# Reading an Antibody Interface on a Bacterial Methyltransferase

The target was a bacterial protein annotated as a methyltransferase; the chain used here may be only one domain of it.

Target sequence: MSNDTATATTTQSTWVASGPAGAVGSIHRTGDGFAIRVGREADYHGAYPTLDVAKRAMHAALGPGADRPEFTEH

The binder was an antibody Fv, a VH and a VL domain, each numbered sequentially along its own chain.

Starting design: VH: EVQLVESGGGLVQPGGSLRLSCAASGFTLGWYNMHWVRQAPGQGLEWVAYIYALLGETSYADSVKGRFTISADTSKNTAYLQMNSLRAEDTAVYYCARLTVRIDSSGSPSKRFYWGQGTLVTVSS VL: DIQMTQSPSSLSASVGDRVTITCRASQSSISSFAWYQQKPGKAPKLLIYSATNLESGVPSRFSGSRSGTDFTLTISSLQPEDFATYYCQQHSSSTSILTFGQGTKVEIK

Structures and outcomes alike were computed, not measured, so real binding could differ from everything predicted here.

The starting design sat across a strand and loop surface of the target, with one edge reaching a helix. In CDR-H1, VH Trp31 lay against target Val38, Glu41 and His45, and its backbone hydrogen-bonded to His45. VH Tyr32 touched His45 and hydrogen-bonded to Glu41. In CDR-H2, VH Leu54 and Leu55 met the helix at Ala61 and Ala57, and Leu55 also touched Tyr48. In CDR-H3, VH Val101 sat among target Thr30, Ala35 and Tyr44, sharing a backbone-to-backbone hydrogen bond with Tyr44, while VH Arg98 and Lys111 formed salt bridges with Asp43 and Asp32. The VL contributed mainly Ser31 and Ser93, both hydrogen-bonded to Asp32.

Each round tested one or two substitutions on the template, the best design so far.

## Round 1: VH N33L + VL S93W

With VH N33L and VL S93W together, predicted affinity decreased, and the template stayed as it was. VH Asn33, in CDR-H1, had made only light contact with target Gly46, Ala47 and Tyr48. VL Ser93, in CDR-L3, had been busier, hydrogen-bonding to Asp32 through both backbone and side chain and resting against Ala47. Neither replacement settled into a position that could be trusted. Tryptophan may simply have been too large for serine's place, but the pair was not separated.

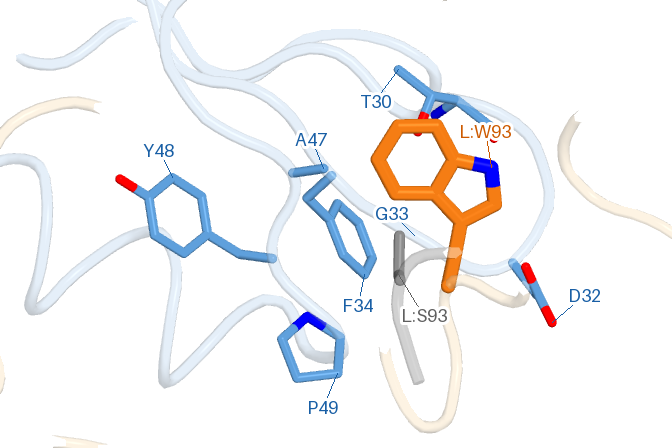
VL S93W near target Asp32, Ala47 and Tyr48, with the old side chain in gray, the new one in orange and the target's residues in blue. In every panel, a dashed line is a polar contact in that particular model; the discussion ignores those that don't recur across predictions.

## Round 2: VH L54N + VL S92G

Predicted binding was weaker with VH L54N and VL S92G, so neither was kept. VH Leu54 had rested on target Ala61; Asn54 only grazed Ala60 and Ala61. VL position 92 made slight contact with Asp32 before and after. Elsewhere, VH Tyr32 gained a hydrogen bond to His45 while the backbone of VH Trp31 lost one. A polar asparagine probably suited the alanine-lined helix less well than leucine, though the pairing left VL S92G's share open.

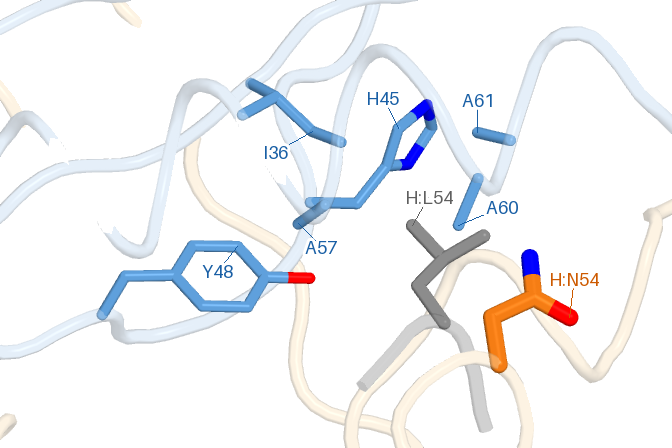
VH L54N beside target Ala57, Ala60 and Ala61.

## Round 3: VH W31R + VL S96N

The pair VH W31R and VL S96N was predicted to boost binding, and both substitutions entered the template. VH Arg31 kept the contacts of Trp31 with target Val38, Glu41 and His45, along with the backbone hydrogen bond to His45, and added a salt bridge with Glu41. VL Ser96, in CDR-L3, had touched nothing steadily; the Asn96 side chain hydrogen-bonded to the backbone of Ala47. The new charge pairing at VH position 31 offered a plausible reason, but this round could not divide the gain between the two changes.

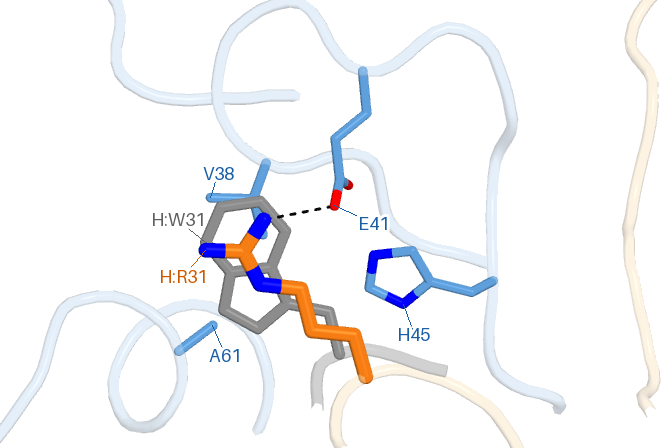
VH W31R near target Val38, Glu41 and His45.

## Round 4: VL N96G

Replacing the newly introduced asparagine, VL N96G raised predicted affinity again, and Gly96 joined the template. The side-chain hydrogen bond to the backbone of target Ala47 disappeared, and glycine made no steady contact in its place. The contacts therefore did not explain the gain. They showed only that this hydrogen bond was dispensable in the model: a visible polar contact did not guarantee a better prediction.

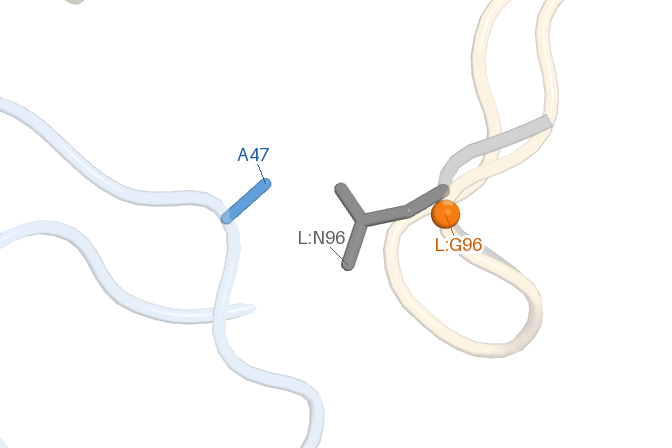
VL N96G beside target Ala47.

## Round 5: VH Y32R

VH Y32R was predicted to diminish binding, and Tyr32 was retained. By this stage Tyr32 rested against target His45, and Arg32 did the same. Two contacts even appeared elsewhere, VH Leu99 with Gly46 and the backbone of VH Gly107 with His28. Since His45 was still covered, the likeliest loss was one of quality: arginine lacks the aromatic ring that tyrosine can set against histidine.

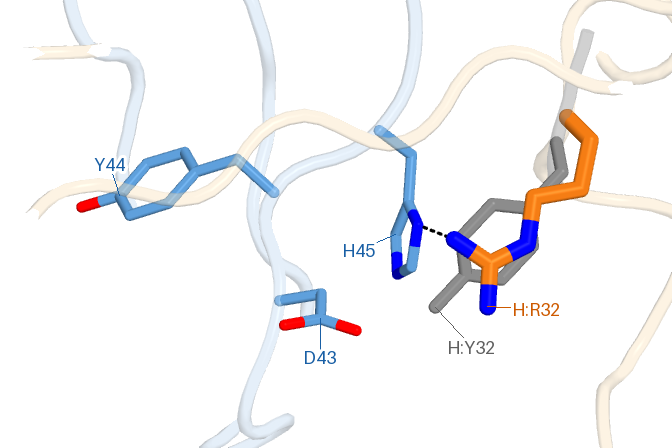
VH Y32R near target Asp43, Tyr44 and His45.

## Round 6: VH Y32R + VH V101I

Joining VH Y32R to VH V101I also gave weaker predicted binding than the template, which did not change. This time Arg32 turned from target His45 to Asp43, forming a salt bridge. In CDR-H3, Ile101 kept Ala35, Tyr44 and the backbone-to-backbone hydrogen bond with Tyr44, exchanging Thr30 for Gly46 and Ala47. The salt bridge evidently did not make up for whatever was lost, perhaps again the aromatic ring over His45. Whether isoleucine helped or hurt could not be told from the pair.

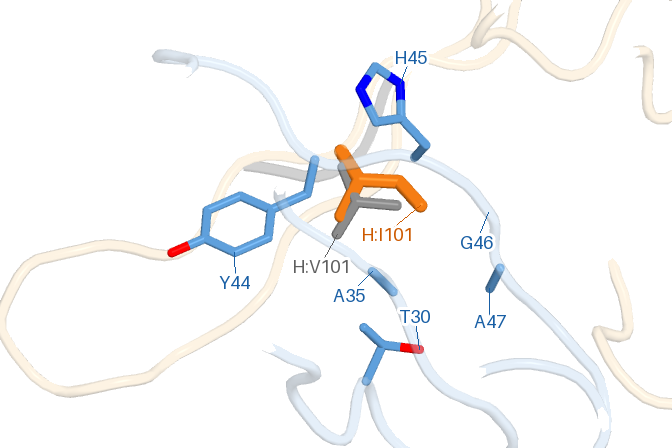
VH V101I among target Ala35, Tyr44, Gly46 and Ala47.

## Round 7: VH L99T

Predicted affinity decreased sharply with VH L99T, and Leu99 stayed. This CDR-H3 leucine had rested against target Ala47, whereas Thr99 did no more than brush Gly46. Threonine is smaller and more polar, so a loss of nonpolar contact was a reasonable explanation.

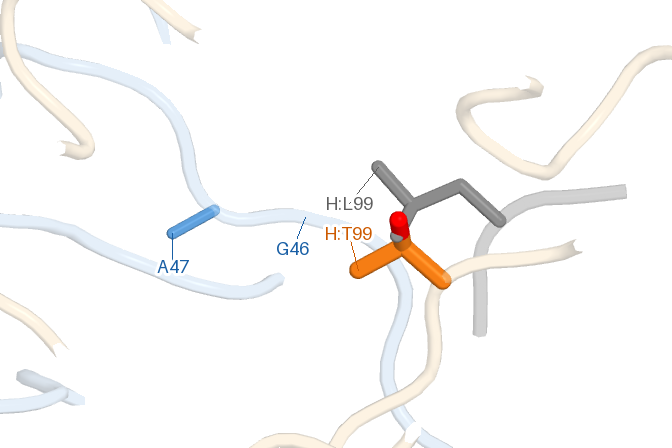
VH L99T beside target Gly46 and Ala47.

## Round 8: VH L99G + VH V101T

VH L99G with VH V101T brought a large drop in predicted binding, and the template was left alone. Gly99 had no steady contact with the target. Thr101 preserved the backbone-to-backbone hydrogen bond with target Tyr44 and touched its side, but lost Thr30 and Ala35. The whole binder also shifted: VH Leu54 left Ala57, VH Leu55 left Arg56, and the salt bridge between VH Lys111 and Asp32 broke. Removing nonpolar bulk at two neighboring CDR-H3 positions may have loosened the loop's hold, with no way to rank the two.

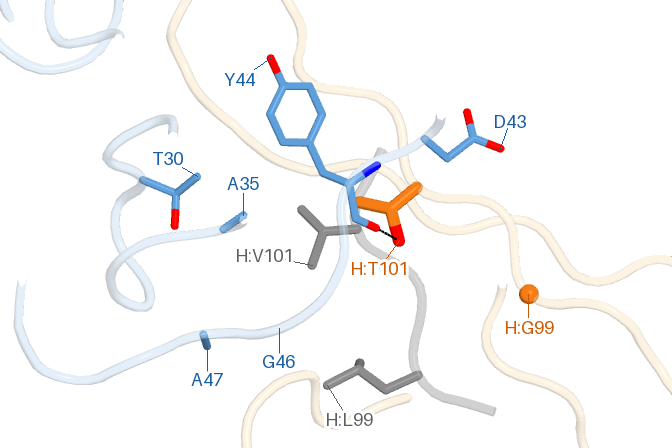
VH L99G and V101T near target Thr30, Ala35, Tyr44 and Ala47.

## Round 9: VL H91Y

VL H91Y made predicted binding weaker, and His91 was kept. The histidine, in CDR-L3, had only skimmed target Asp32 and Ala47; Tyr91 pressed more firmly on Ala47. There were gains at a distance too, a salt bridge between VH Glu57 and Arg56 and a hydrogen bond from the VH Lys111 side chain to the backbone of Thr30. Against these, VH Val101 lost its backbone-to-backbone hydrogen bond with Tyr44. That loss may have contributed, but the contacts as a whole did not clearly account for the result.

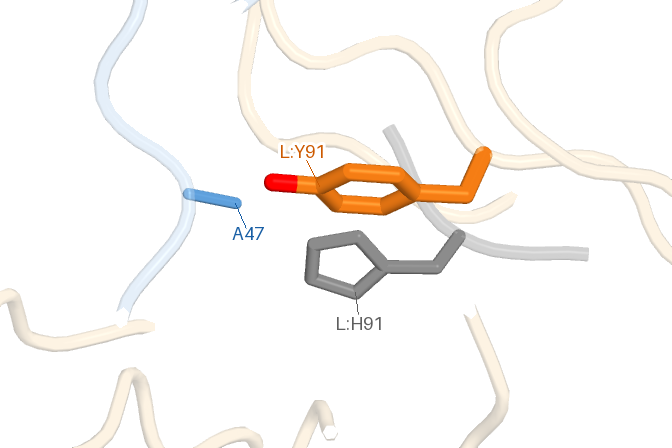
VL H91Y beside target Ala47.

## Round 10: VH Y32D + VH V101D

Two aspartates, VH Y32D and VH V101D, lowered predicted affinity, and neither was adopted. Asp32 stayed against target His45 and gained a hydrogen bond to it. Asp101 still touched Thr30 and Ala35 but lost Tyr44, both the side contact and the backbone-to-backbone hydrogen bond. Away from these sites, VL Ser93 lost its contact with Ala47. A charged side chain was probably a poor replacement for valine in this largely nonpolar contact, though the effect of Asp32 remained mixed in.

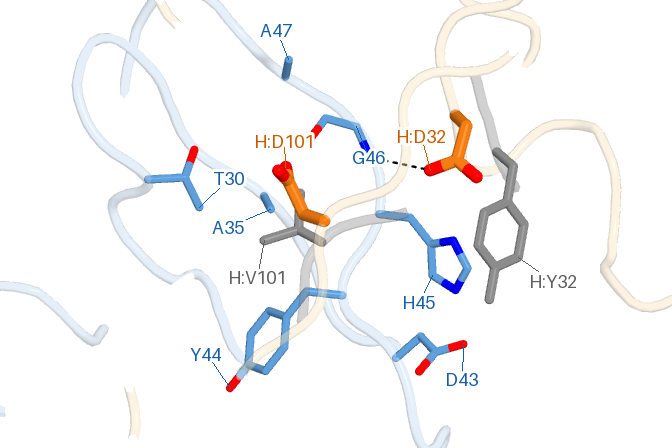
VH Y32D and V101D near target Ala35, Asp43, Tyr44 and His45.

## Round 11: VH R31W + VH N33E

Restoring tryptophan with VH R31W while adding VH N33E caused a large fall in predicted affinity, so the template kept Arg31 and Asn33. Trp31 covered target Val38, Glu41, His45 and Ala61 and retained the backbone hydrogen bond to His45, but the salt bridge with Glu41 was gone. Asn33 had rested on Gly46; Glu33 made only a faint contact with Ala47. VH Tyr52 gained Gly46, and VH Leu55 lost Arg56. Losing a positive charge and adding a negative one near an acidic stretch of the target was a plausible cost, not yet divisible between the two positions.

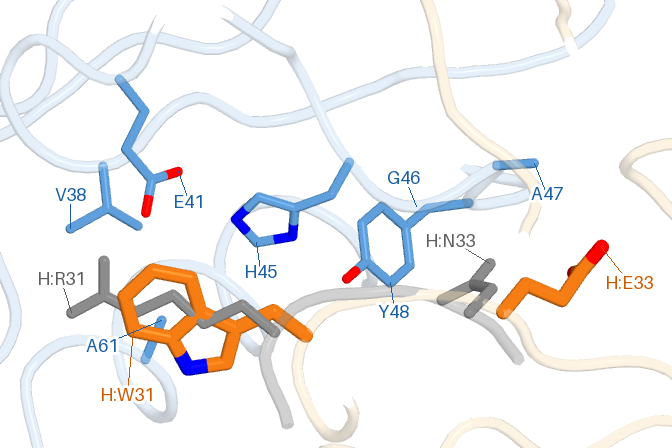
VH R31W and N33E near target Glu41, His45, Gly46 and Ala47.

## Round 12: VL S93Y

VL S93Y, tested alone, was predicted to diminish binding severely, and Ser93 remained. The serine's backbone and side-chain hydrogen bonds to target Asp32, and its contact with Ala47, gave way to a tyrosine whose position the model could not settle. As with tryptophan in the first round, a large aromatic ring appeared too bulky here.

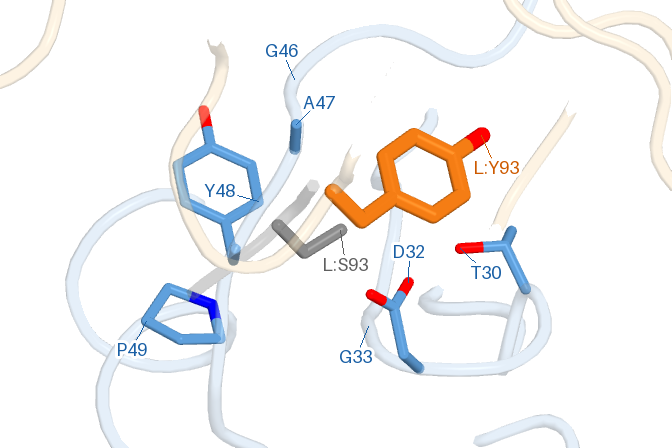
VL S93Y near target Asp32, Gly33, Ala47 and Tyr48.

## Round 13: VH L99S

With VH L99S, predicted binding was far weaker, and the template held. Leu99 had lain against target Ala47; Ser99 had no placement reliable enough to read. Serine, like threonine before it, is smaller and more polar than leucine, which again pointed to a need for nonpolar bulk.

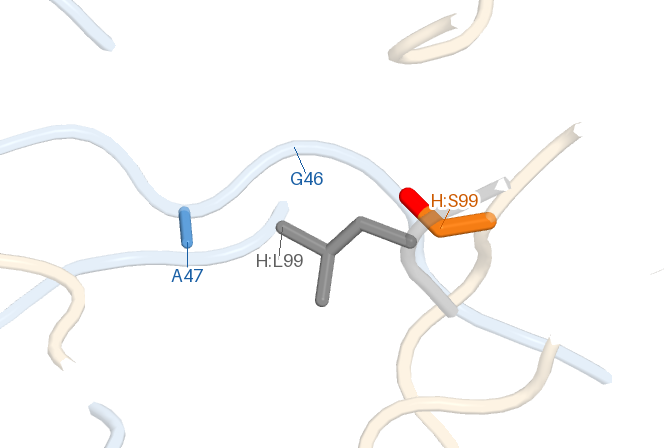
VH L99S beside target Gly46 and Ala47.

## Round 14: VH L99T + VH I103N

VH L99T and VH I103N together greatly reduced predicted affinity, and both were dropped. Leu99 had covered target Ala47, and Ile103, further along CDR-H3, had touched His28 and Tyr44. Neither new side chain took up a dependable position. Since L99T alone had already been strongly unfavorable, the added effect of the polar asparagine could not be judged.

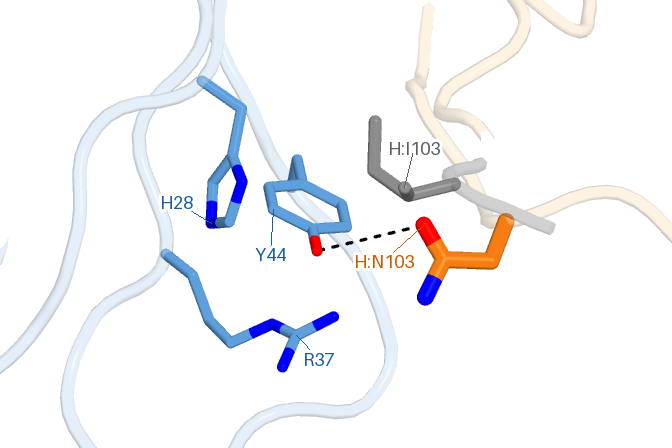
VH I103N near target His28, Arg37 and Tyr44.

## Round 15: VH L54A

VH L54A weakened predicted binding, and Leu54 was kept. The leucine had rested on target Ala57, Ala60 and Ala61. Ala54 skimmed the same helix and Tyr48 without settling firmly on either, even as VH Arg98 gained a salt bridge with Asp43. Alanine is nonpolar but short, so leucine's size seemed to matter as well as its character.

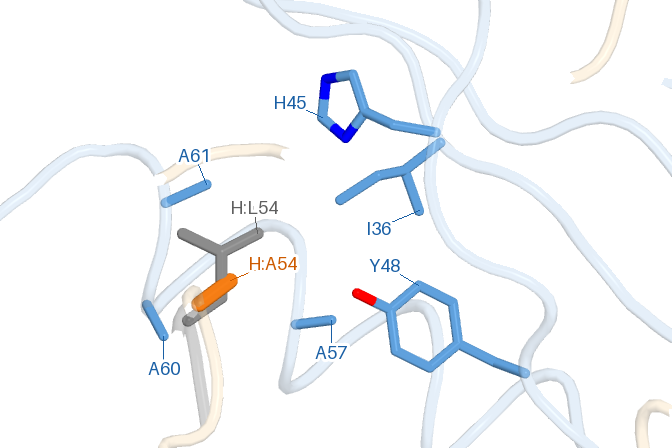
VH L54A beside target Tyr48, Ala57, Ala60 and Ala61.

## Round 16: VH R31W

On its own, VH R31W lowered predicted affinity, and Arg31 stayed in the template. Trp31 touched target Val38, Glu41, His45 and Ala61, a broader footprint than arginine's, but lost both the salt bridge with Glu41 and the backbone hydrogen bond to His45. This isolated the preference for arginine, most simply explained by its charge opposite Glu41. The larger fall when N33E was also present suggested that glutamate at VH position 33 had added harm.

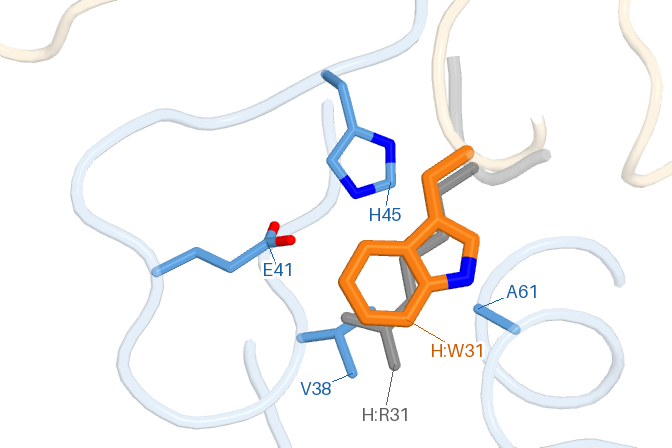
VH R31W near target Val38, Glu41, His45 and Ala61.

## Round 17: VH L55Y + VH L99Y

Two tyrosines, VH L55Y and VH L99Y, produced a large loss of predicted binding, and both leucines were retained. Leu55 had touched target Tyr48, Arg56 and Ala57, but Tyr55 moved to Val53. Tyr99 kept Ala47 and added Gly46. New polar contacts formed through VH Arg98, Gly107 and Lys111, while VL Ser31 lost its contact with Asp32 and VL Ser93 its backbone hydrogen bond there. Tyrosine's greater size may have disturbed the fit, but the pair hid which position was responsible.

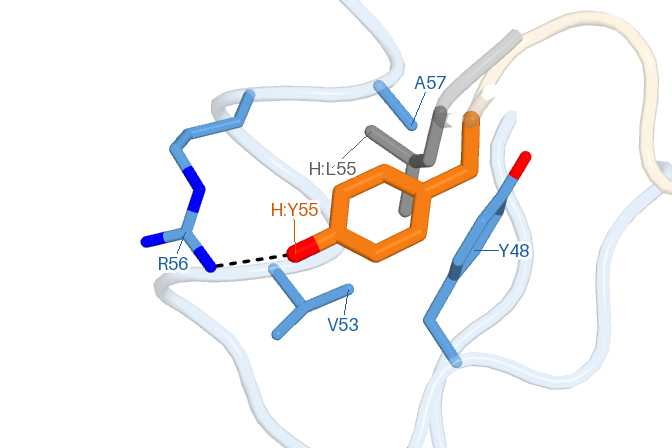
VH L55Y near target Tyr48, Val53, Arg56 and Ala57.

## Round 18: VH V101I + VL I30S

VH V101I with VL I30S increased predicted affinity, and both substitutions were carried forward. Ile101 held target Ala35 and Tyr44, including the backbone-to-backbone hydrogen bond, and exchanged Thr30 for Gly46. VL position 30, in CDR-L1, had no steady contact before or after. VH Leu99 moved from Ala47 to Gly46, VH Leu54 lost Ala57, and VL Ser31 lost its hydrogen bond to Asp32. Isoleucine's slightly larger nonpolar side chain may have helped, but the share owed to VL Ser30 stayed unknown.

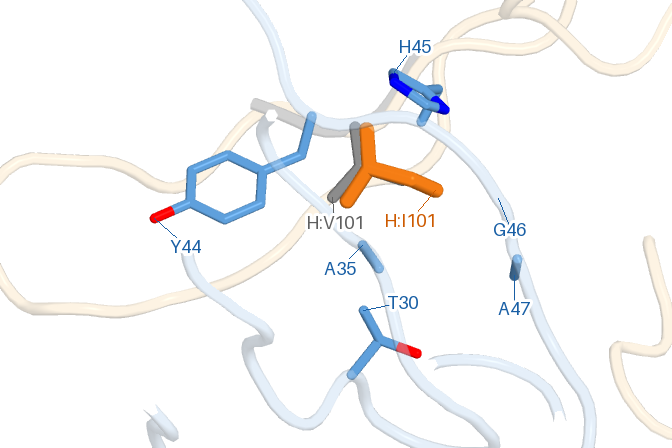
VH V101I among target Ala35, Tyr44, Gly46 and Ala47.

## The final design

The last template was the best design overall, with predicted binding far stronger than at the start. It carried VH W31R and V101I and VL I30S and S96G. Its modelled contacts deserved moderate confidence.

Final design: VH: EVQLVESGGGLVQPGGSLRLSCAASGFTLGRYNMHWVRQAPGQGLEWVAYIYALLGETSYADSVKGRFTISADTSKNTAYLQMNSLRAEDTAVYYCARLTIRIDSSGSPSKRFYWGQGTLVTVSS VL: DIQMTQSPSSLSASVGDRVTITCRASQSSSSSFAWYQQKPGKAPKLLIYSATNLESGVPSRFSGSRSGTDFTLTISSLQPEDFATYYCQQHSSSTGILTFGQGTKVEIK

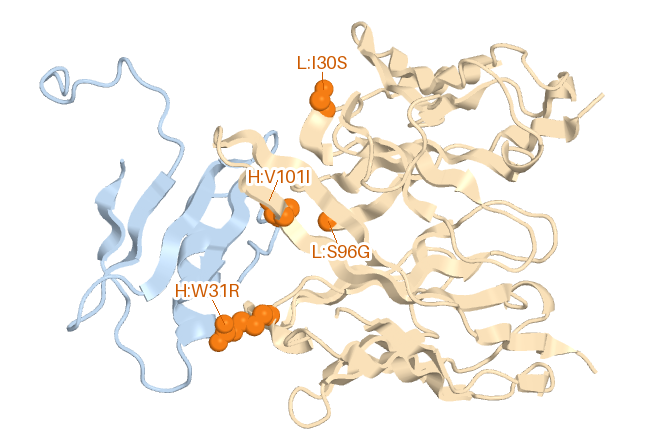
The whole final complex, with the target in pale blue, the binder in pale orange and the side chains that differ from the start as orange spheres.

## What this target wants from a binder

The predictions favored a nonpolar core framed by charge. At VH position 99, leucine was the firmest requirement: threonine and serine each failed badly alone, and glycine and tyrosine fared no better in pairs. VH position 54 also favored leucine, whose bulk suited the target's alanine-lined helix better than alanine did and, in a pair, better than asparagine. Leucine at VH position 55 was the safer choice, though tyrosine was tried there only alongside another change.

VH position 101 called for a nonpolar side chain beside target Ala35 and Tyr44. Isoleucine appeared in a favorable pair, while threonine and aspartate appeared only in unfavorable ones. At VH position 32, the predictions favored tyrosine against His45; arginine was worse alone, even though it could reach His45.

Charge helped when it was well placed. Arginine at VH position 31, opposite target Glu41, was preferred over tryptophan in a direct comparison. VH Arg102 and Lys111 paired with Asp43 and Asp32 in the final model, but neither was tested by substitution. Extra acid on the binder near this acidic surface looked unwise, though it was only ever tried in pairs.

On the VL side, position 93 favored a small serine hydrogen-bonded to Asp32, and large aromatic side chains there were best avoided. Glycine at position 96 was preferred over asparagine despite making no steady contact. The broader lesson was to weigh the fit of the whole interface, because an added hydrogen bond or salt bridge did not by itself bring a better prediction.